Target, a DUF721 domain-containing protein from Acidobacteriota: MPAALMELLRTTPLSVGKVGFAWRAVVGPAIERATSVKLEGDMLIVETTSPQWANEIRRSSATILMRLESFLGKDVVKSITVRRHHR

Starting antibody Fv: VH: EVKLVESGGGLVQPGGSLTLSCATSGFTYDFGLMYWVRQTPEKRLEWVAYILVYTGSTYYSDAVKGRFTISRDNAKNTLFLQMSRLKSEDTAVYYCARDGYLDIEYWGQGTSVTVSS VL: DVVMTQTPLSLPVSLGDQASISCRSSQSYLDTKGKNLLHWYLQKPGQSPKLLIYKVSNRVSGVPDRFSGSGSGTDFTLKISRVEAEDLGVYFCSQAGLDPRLTFGGGTKLEIK

Modelled complex:
Amino acid sequence: MPAALMELLRTTPLSVGKVGFAWRAVVGPAIERATSVKLEGDMLIVETTSPQWANEIRRSSATILMRLESFLGKDVVKSITVRRHHR
Amino acid sequence: EVKLVESGGGLVQPGGSLTLSCATSGFTYDFGLMYWVRQTPEKRLEWVAYILVYTGSTYYSDAVKGRFTISRDNAKNTLFLQMSRLKSEDTAVYYCARDGYLDIEYWGQGTSVTVSS
Amino acid sequence: DVVMTQTPLSLPVSLGDQASISCRSSQSYLDTKGKNLLHWYLQKPGQSPKLLIYKVSNRVSGVPDRFSGSGSGTDFTLKISRVEAEDLGVYFCSQAGLDPRLTFGGGTKLEIK
């Protein structure tokens, strides 16, 4: 991700679109298309029907949070909660 | 410019070992999946293994589990497939592949592995 | 595990003909927006597979509009309205599962009769 684009994103107002873009940029296309995300307060709620992705995201949450900070700034996302839902 | 270049294929006797390499460059995201996918002489495509690039988590098809190891050197942007206890049914062209925004979008040229006595 | 069945296995055509390739899957997989994760690849002679159509009907940039994909659930079709020489090769349908294990159809060889 080019440094100029990251700085632009960091300085724009928080929005549903900005959170979604940051998620895709951090986790990549495979995880992004198998998940949905919503920011509630400072908690990122990630929903997926995939037990594999749920486990992987939980295992990687510290790394994901660190990378999200580069896009969204400090103290925007402080935790990640993964919810599995069945069809 | 996304590039994936496989190497290390060759002729191996049954029970032998071989390590494949895939040099990668030009990706604009740090997270994602890389695969080894093989194409049998009958032209069937079969996934072999994949790795989550950043976390290093690895997954294997049942056909190779316990015999093959996928790994990545993040500093060199190189994907590996260590193959052991090779069988004739492992004969295939092995492709390195990576996901894009359109599922698996990037494939290398392939490297040929023949397991024959 | 998902089984992908393609028909026909071989499809001989004359240039300019319409071609139709069928793909049937044993299970249906959807992305988070309810779209089938069914894709089509073309492998031209001597080349690696290349993504042609993603999520049933979306053409990759640069793919001519004579290629169209359709279907839903477990039954999918790729059509080529007027076959050209550059379209020859082996076509594969593919579906990713809920985990990212890939499943491919057996392939359909499009060739000149």

The site was largely helical. One face ran from Arg24 to Ala34, with Thr35 in a loop beside it, and another from Gln52 to Arg67, preceded by the loop residue Ser50. Antibody residues are marked HC (heavy chain) or LC (light chain) and numbered sequentially along each chain; unmarked residues belong to the target.

Nothing was measured in the laboratory, so every structure and effect described here was computed. Each step was applied to the best design so far, the incumbent, and compared with it.

## Step 1

HC Ser57Ala was paired with LC Asp31Gly. The serine, in CDR-H2, had hydrogen-bonded to Glu56, while the aspartate, in CDR-L1, had only grazed Arg33.

The result was a predicted loss, and the starting design remained the incumbent. The variant could not be placed reliably on the target. Removing the hydroxyl or loosening CDR-L1 with glycine could each have been responsible.

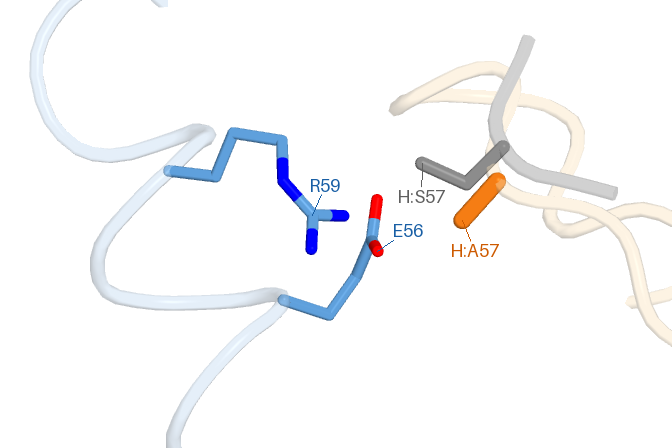
HC Ser57Ala near Glu56 and Arg59, overlaid on the earlier pose, with the old side chain gray, the new one orange and target residues blue. Throughout, dashed lines are the polar contacts of just the one model drawn; the discussion ignores those that don't recur across predictions.

## Step 2

HC Tyr54Gly removed a ring that lay against Thr63 and Arg67 and hydrogen-bonded to the latter. HC Asp103Tyr removed a CDR-H3 salt bridge to Arg33.

Predicted affinity was lower, and both were discarded. Again no trustworthy pose emerged. Giving up a packing surface and a charge pair together plausibly left too little to anchor the antibody.

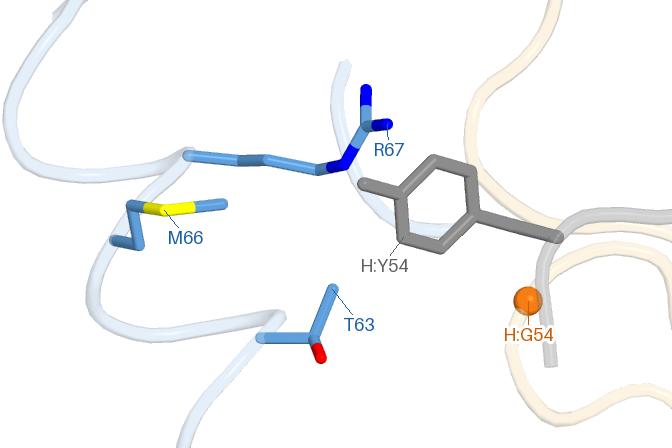
HC Tyr54Gly near Thr63, Met66 and Arg67, overlaid on the earlier pose.

## Step 3

HC Tyr54Phe took only the hydroxyl from the ring beside Thr63 and Arg67. HC Asp99Glu lengthened a CDR-H3 residue that touched Pro29 and hydrogen-bonded to the Ala30 backbone.

The pair was predicted to strengthen binding and became the incumbent. HC Phe54 now lay against Ser60 and Ile64, and HC Glu99 kept the earlier contacts while also packing against Ala30. A nonpolar ring may have suited Ile64, and the longer acid may have fitted more closely, but their contributions were not separated.

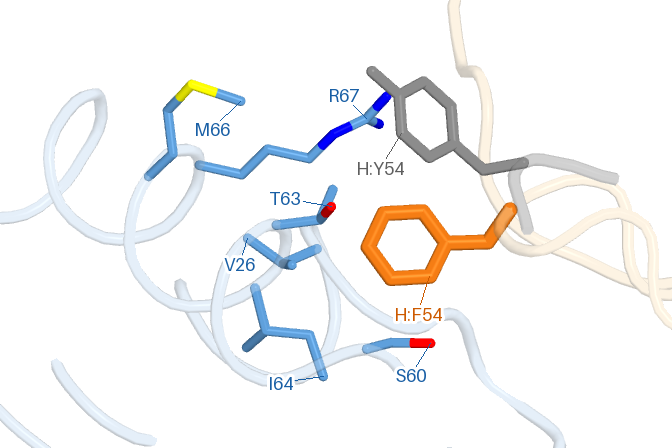
HC Tyr54Phe with Ser60, Thr63, Ile64 and Arg67.

## Step 4

HC Thr55Asn altered a hydrogen-bond partner of Glu56. HC Tyr101Asp placed an acid in CDR-H3, at a position whose backbone hydrogen-bonded to Arg24.

A predicted gain followed, and both were kept. HC Asn55 bonded to both Glu56 and Ser60, as suits an amide that can donate and accept hydrogen bonds. HC Asp101 retained the backbone bond and added a salt bridge with Arg24. Either new interaction could have accounted for the improvement.

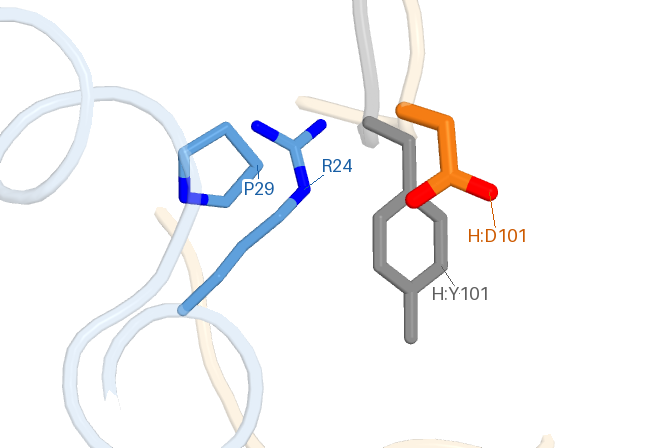
HC Tyr101Asp with Arg24 and Pro29.

## Step 5

HC Phe31Asp and HC Gly32Tyr changed adjacent CDR-H1 residues. The phenylalanine had covered Ala25, Gly28 and Pro29, and the glycine had just brushed the last two.

This combination was predicted to be deleterious and was dropped. HC Asp31 reached only Gly28, HC Tyr32 met Pro29, and HC Phe54 lost contact with Val27. A carboxylate was probably a poor cover for these small, uncharged residues, although the added bulk next door may also have disturbed the loop.

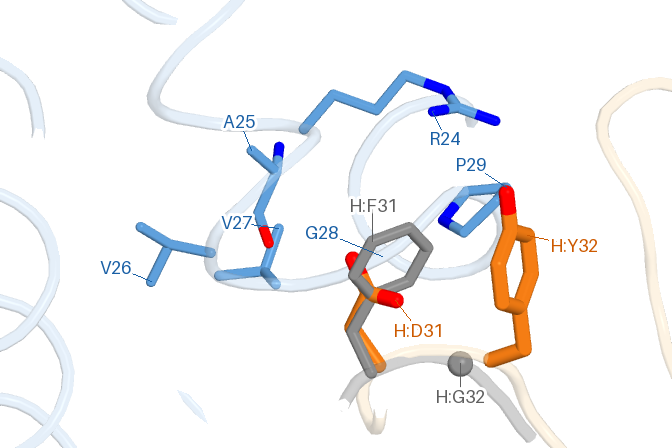
HC Phe31Asp and HC Gly32Tyr with the stretch from Arg24 to Pro29.

## Step 6

HC Leu33Ile, HC Phe54Trp and HC Ser57Gln were made together. The leucine had touched Ala30, the phenylalanine had nestled among Val27, Ile31, Ser60 and Ile64, and the serine had hydrogen-bonded to Glu56 and Arg59.

The predicted loss was large, so the incumbent stood. HC Ile33 added contact with Trp53, but HC Trp54 lost Val27 and a backbone bond to Arg67. HC Gln57 still bonded to Arg59 but merely rested against Glu56. Enlarging two CDR-H2 residues may have spoiled the loop's fit.

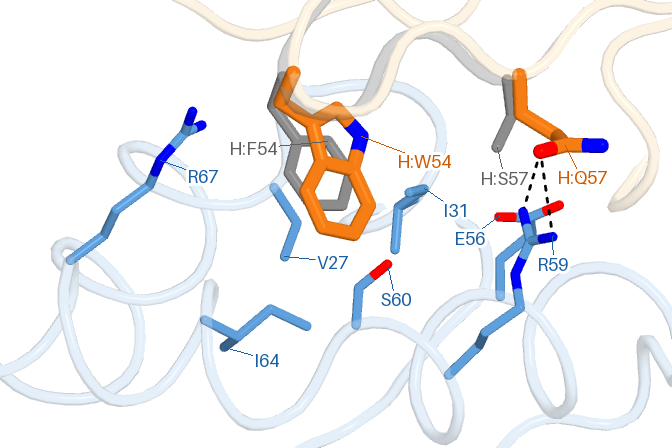
HC Phe54Trp and HC Ser57Gln with Val27, Ile31, Glu56, Arg59, Ser60 and Ile64.

## Step 7

HC Phe54Trp, at the patch around Val27 and Ile64, was next combined with LC Asp99Gly, which removed a CDR-L3 side chain lying against Gln52.

These replacements were predicted to weaken binding, and neither was kept. The indole made broad contact, including a hydrogen bond to the Val27 backbone, while LC Gly99 scarcely reached Ser50 and Trp53. HC Tyr50 and HC Tyr59 both lost their hold on Gln52. That disruption may have outweighed the new contacts, and either replacement could have caused it.

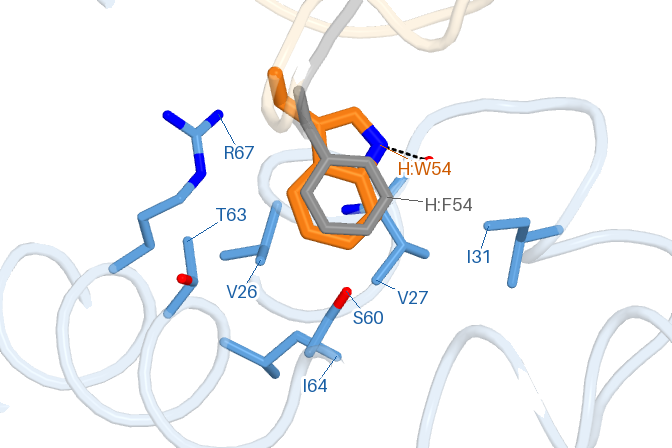
HC Phe54Trp with Val27, Ser60, Thr63, Ile64 and Arg67.

## Step 8

LC Asp99Asn alone exchanged the acid beside Gln52 for an amide of similar size.

Predicted affinity was higher, making this the new incumbent. LC Asn99 stayed against Gln52 and gained a hydrogen bond to Ser50, though HC Ser57 lost its bond to Arg59. The gain belonged to this one replacement, perhaps because in this setting the amide paired more readily with the serine.

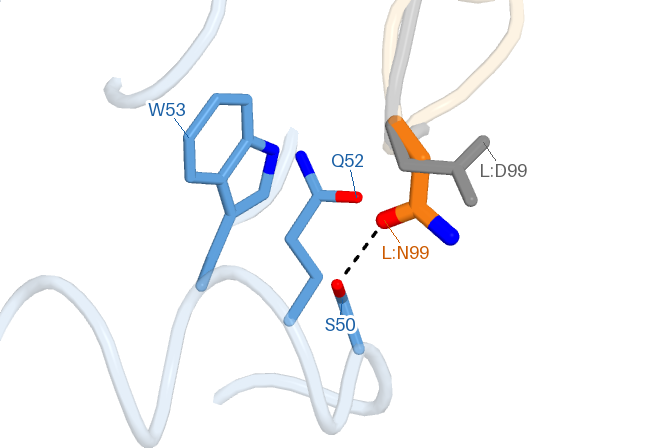
LC Asp99Asn with Ser50, Gln52 and Trp53.

## Step 9

HC Leu52Val shortened a residue touching Ile31, Trp53 and Glu56. It came with LC Leu37Glu, at a position against Arg33, and LC Pro100Ala, at one against Trp53.

The three were predicted to be beneficial and were carried forward. HC Val52 kept only Trp53, LC Glu37 lay against Arg33, and LC Ala100 made little contact. Meanwhile HC Tyr50 gained packing with Trp53, and LC Leu98 with Ser50. Smaller side chains may have let these neighbors settle, and an acid may have suited the arginine, but the contacts offered no clear explanation.

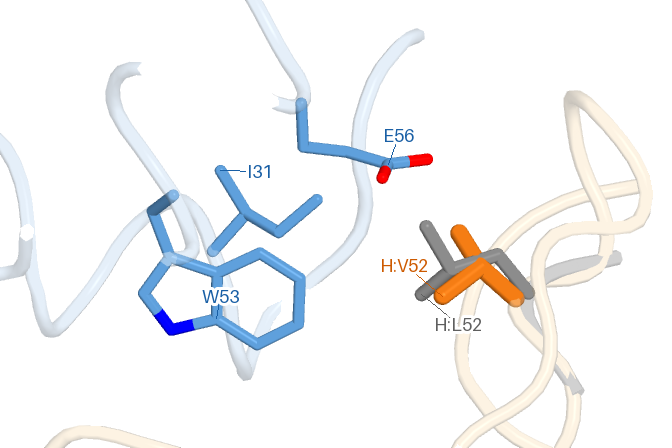
HC Leu52Val with Ile31, Trp53 and Glu56.

## Step 10

LC Asp31Phe put an aromatic ring in place of an acid that by now rested against Arg33.

The replacement was predicted to be neutral and was not adopted. The ring touched Arg33 and Ala34, while LC Thr32 lost Ala34. One contact seemed simply to have been traded for another.

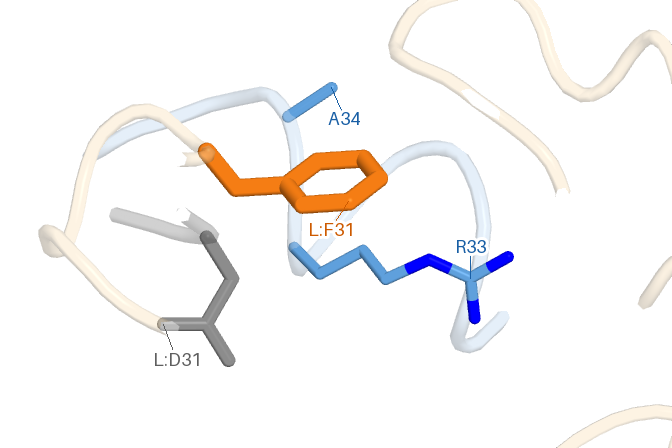
LC Asp31Phe with Arg33 and Ala34.

## Step 11

LC Asp31Phe, beside Arg33, was repeated with LC Thr32Ser. The threonine had packed against Ala34 and Thr35 and hydrogen-bonded to the backbone of Arg33 and Thr35.

Predicted affinity was essentially unchanged, as was the incumbent. LC Phe31 touched Arg33, and LC Ser32 lost the packing but still bonded to both backbone sites. The threonine's methyl group apparently contributed little.

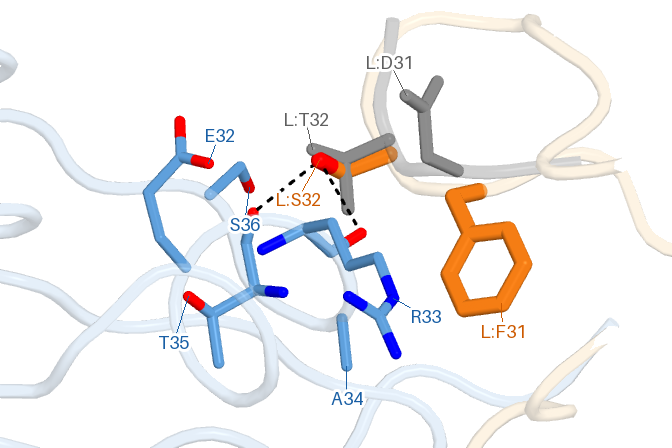
LC Thr32Ser and LC Asp31Phe with the stretch from Glu32 to Ser36.

## Step 12

LC Tyr29Leu changed a residue that skimmed Arg33 and Ala34, and LC Thr32Arg replaced the backbone partner of Arg33 and Thr35.

There was no appreciable predicted gain or loss, and neither was retained. LC Leu29 made no lasting contact, and LC Arg32 only brushed Thr49 and His85. However, LC Lys33 formed hydrogen bonds to the backbone of Glu32 and Thr35, which may have compensated.

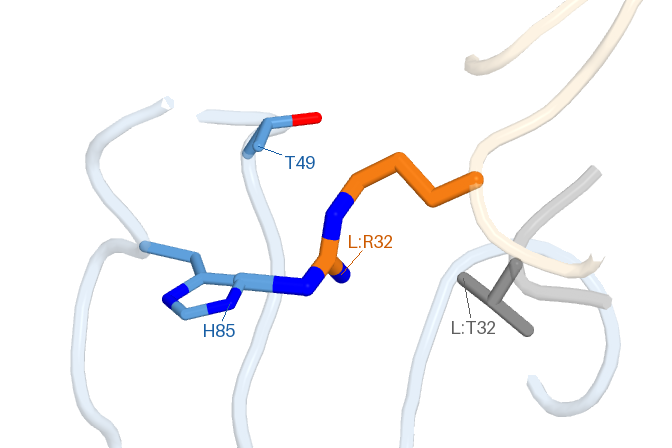
LC Thr32Arg near Thr49 and His85, with the earlier binder overlaid on the new pose.

## Step 13

HC Asp30Gly removed a CDR-H1 side chain that formed a salt bridge with Arg67. LC Tyr29Glu replaced the ring at the fringe of Arg33 and Ala34.

Predicted binding stayed about level, so the incumbent remained. HC Gly30 preserved the position's backbone hydrogen bond to Arg67, and LC Glu29 found no stable partner. The salt bridge seemed dispensable, as solvent-exposed charge pairs often are.

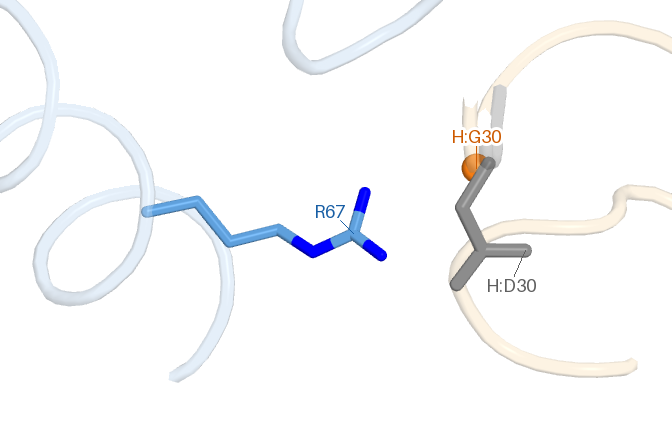
HC Asp30Gly with Arg67.

## Step 14

LC Thr32Ser again trimmed the residue against Ala34 and Thr35. LC Asn99Asp restored the original acid where the amide had bonded to Ser50 and touched Gln52.

The pair was predicted to be neutral and was set aside. LC Ser32 held the backbone bonds, and LC Asp99 now also bonded to Ser50. This suggested that the hydrogen bond mattered more than the amide itself, and that the altered surroundings let either residue make it.

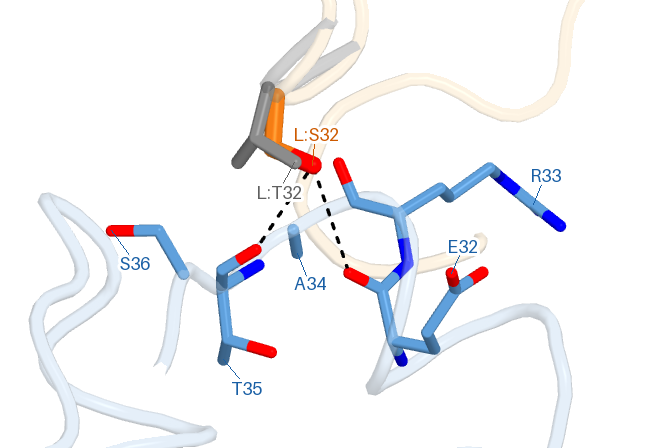
LC Thr32Ser with Arg33, Ala34 and Thr35.

## Step 15

HC Tyr59Asp replaced a ring that packed against Gln52 and hydrogen-bonded to Glu56. LC Leu98Phe enlarged a residue that touched Ala34 and Ser50 and bonded through its backbone to Trp53.

Predicted affinity was far lower, and both were rejected. HC Asp59 lost steady contact, LC Phe98 kept only Ser50, and LC Asn99 lost its bond to that serine. The short acid may have been repelled by Glu56, and the new ring may have displaced CDR-L3.

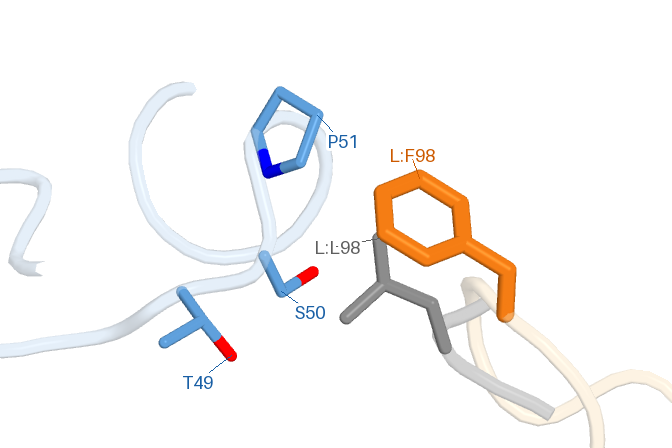
LC Leu98Phe near Thr49, Ser50 and Pro51, with the earlier binder overlaid on the new pose.

## Step 16

HC Asn55Leu and LC Asn99Leu made two amides nonpolar. The first had hydrogen-bonded to Glu56 and Ser60, the second to Ser50.

The outcome was a predicted loss, leaving the incumbent in place. The leucines packed against Glu56, Ser60 and Gln52, but those hydrogen bonds were gone, along with several CDR-H1 contacts. Packing probably could not substitute for hydrogen bonding on so polar a surface.

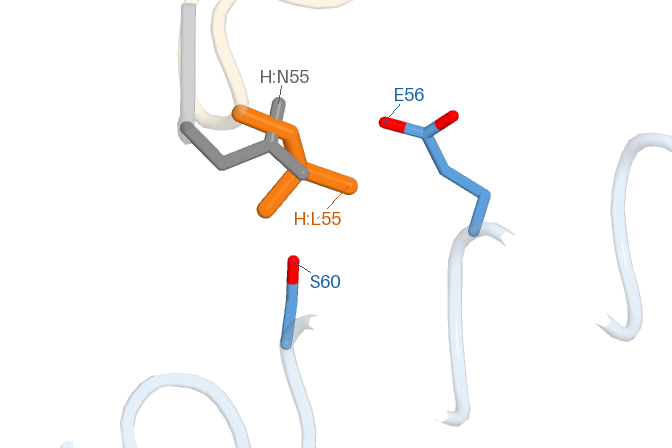
HC Asn55Leu with Glu56 and Ser60.

## The resulting design

The best design, from step 9, showed a large predicted gain over the start and had a confidently modelled interface. It carried HC Leu52Val, Tyr54Phe, Thr55Asn, Asp99Glu and Tyr101Asp, together with LC Leu37Glu, Asp99Asn and Pro100Ala.

Final sequences: VH: EVKLVESGGGLVQPGGSLTLSCATSGFTYDFGLMYWVRQTPEKRLEWVAYIVVFNGSTYYSDAVKGRFTISRDNAKNTLFLQMSRLKSEDTAVYYCAREGDLDIEYWGQGTSVTVSS VL: DVVMTQTPLSLPVSLGDQASISCRSSQSYLDTKGKNELHWYLQKPGQSPKLLIYKVSNRVSGVPDRFSGSGSGTDFTLKISRVEAEDLGVYFCSQAGLNARLTFGGGTKLEIK

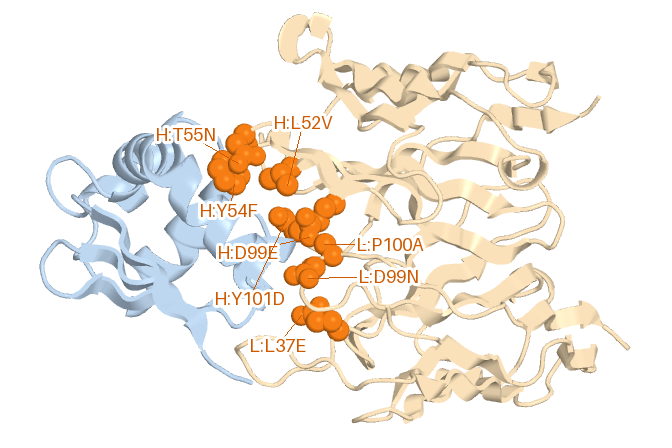
The final complex, with the target pale blue, the antibody pale orange and side chains that differ from the start as orange spheres.

## What the target favored

The predictions favored phenylalanine at HC 31, over Ala25, Gly28 and Pro29, and at HC 54, against Val27, Ser60, Ile64 and Arg67. The polar face called for hydrogen-bonding partners: HC Asn55, HC Ser57 and HC Tyr59 for Glu56, HC Tyr50 for Gln52, and an amide or acid at LC 99 for Ser50. Favored designs also placed HC Val52 and LC Leu98 around Trp53, and acids at HC 99 and LC 37 near Arg33 and at HC 101 near Arg24. HC 30 and LC 29, 31 and 32 tolerated the varied replacements tried in the later steps.

The predictions argued against glycine or tryptophan at HC 54, aspartate at HC 31 or HC 59, alanine or glutamine at HC 57, phenylalanine at LC 98, leucine at HC 55, and glycine or leucine at LC 99. Because each was tried alongside other replacements, these cautions applied most firmly to the combinations.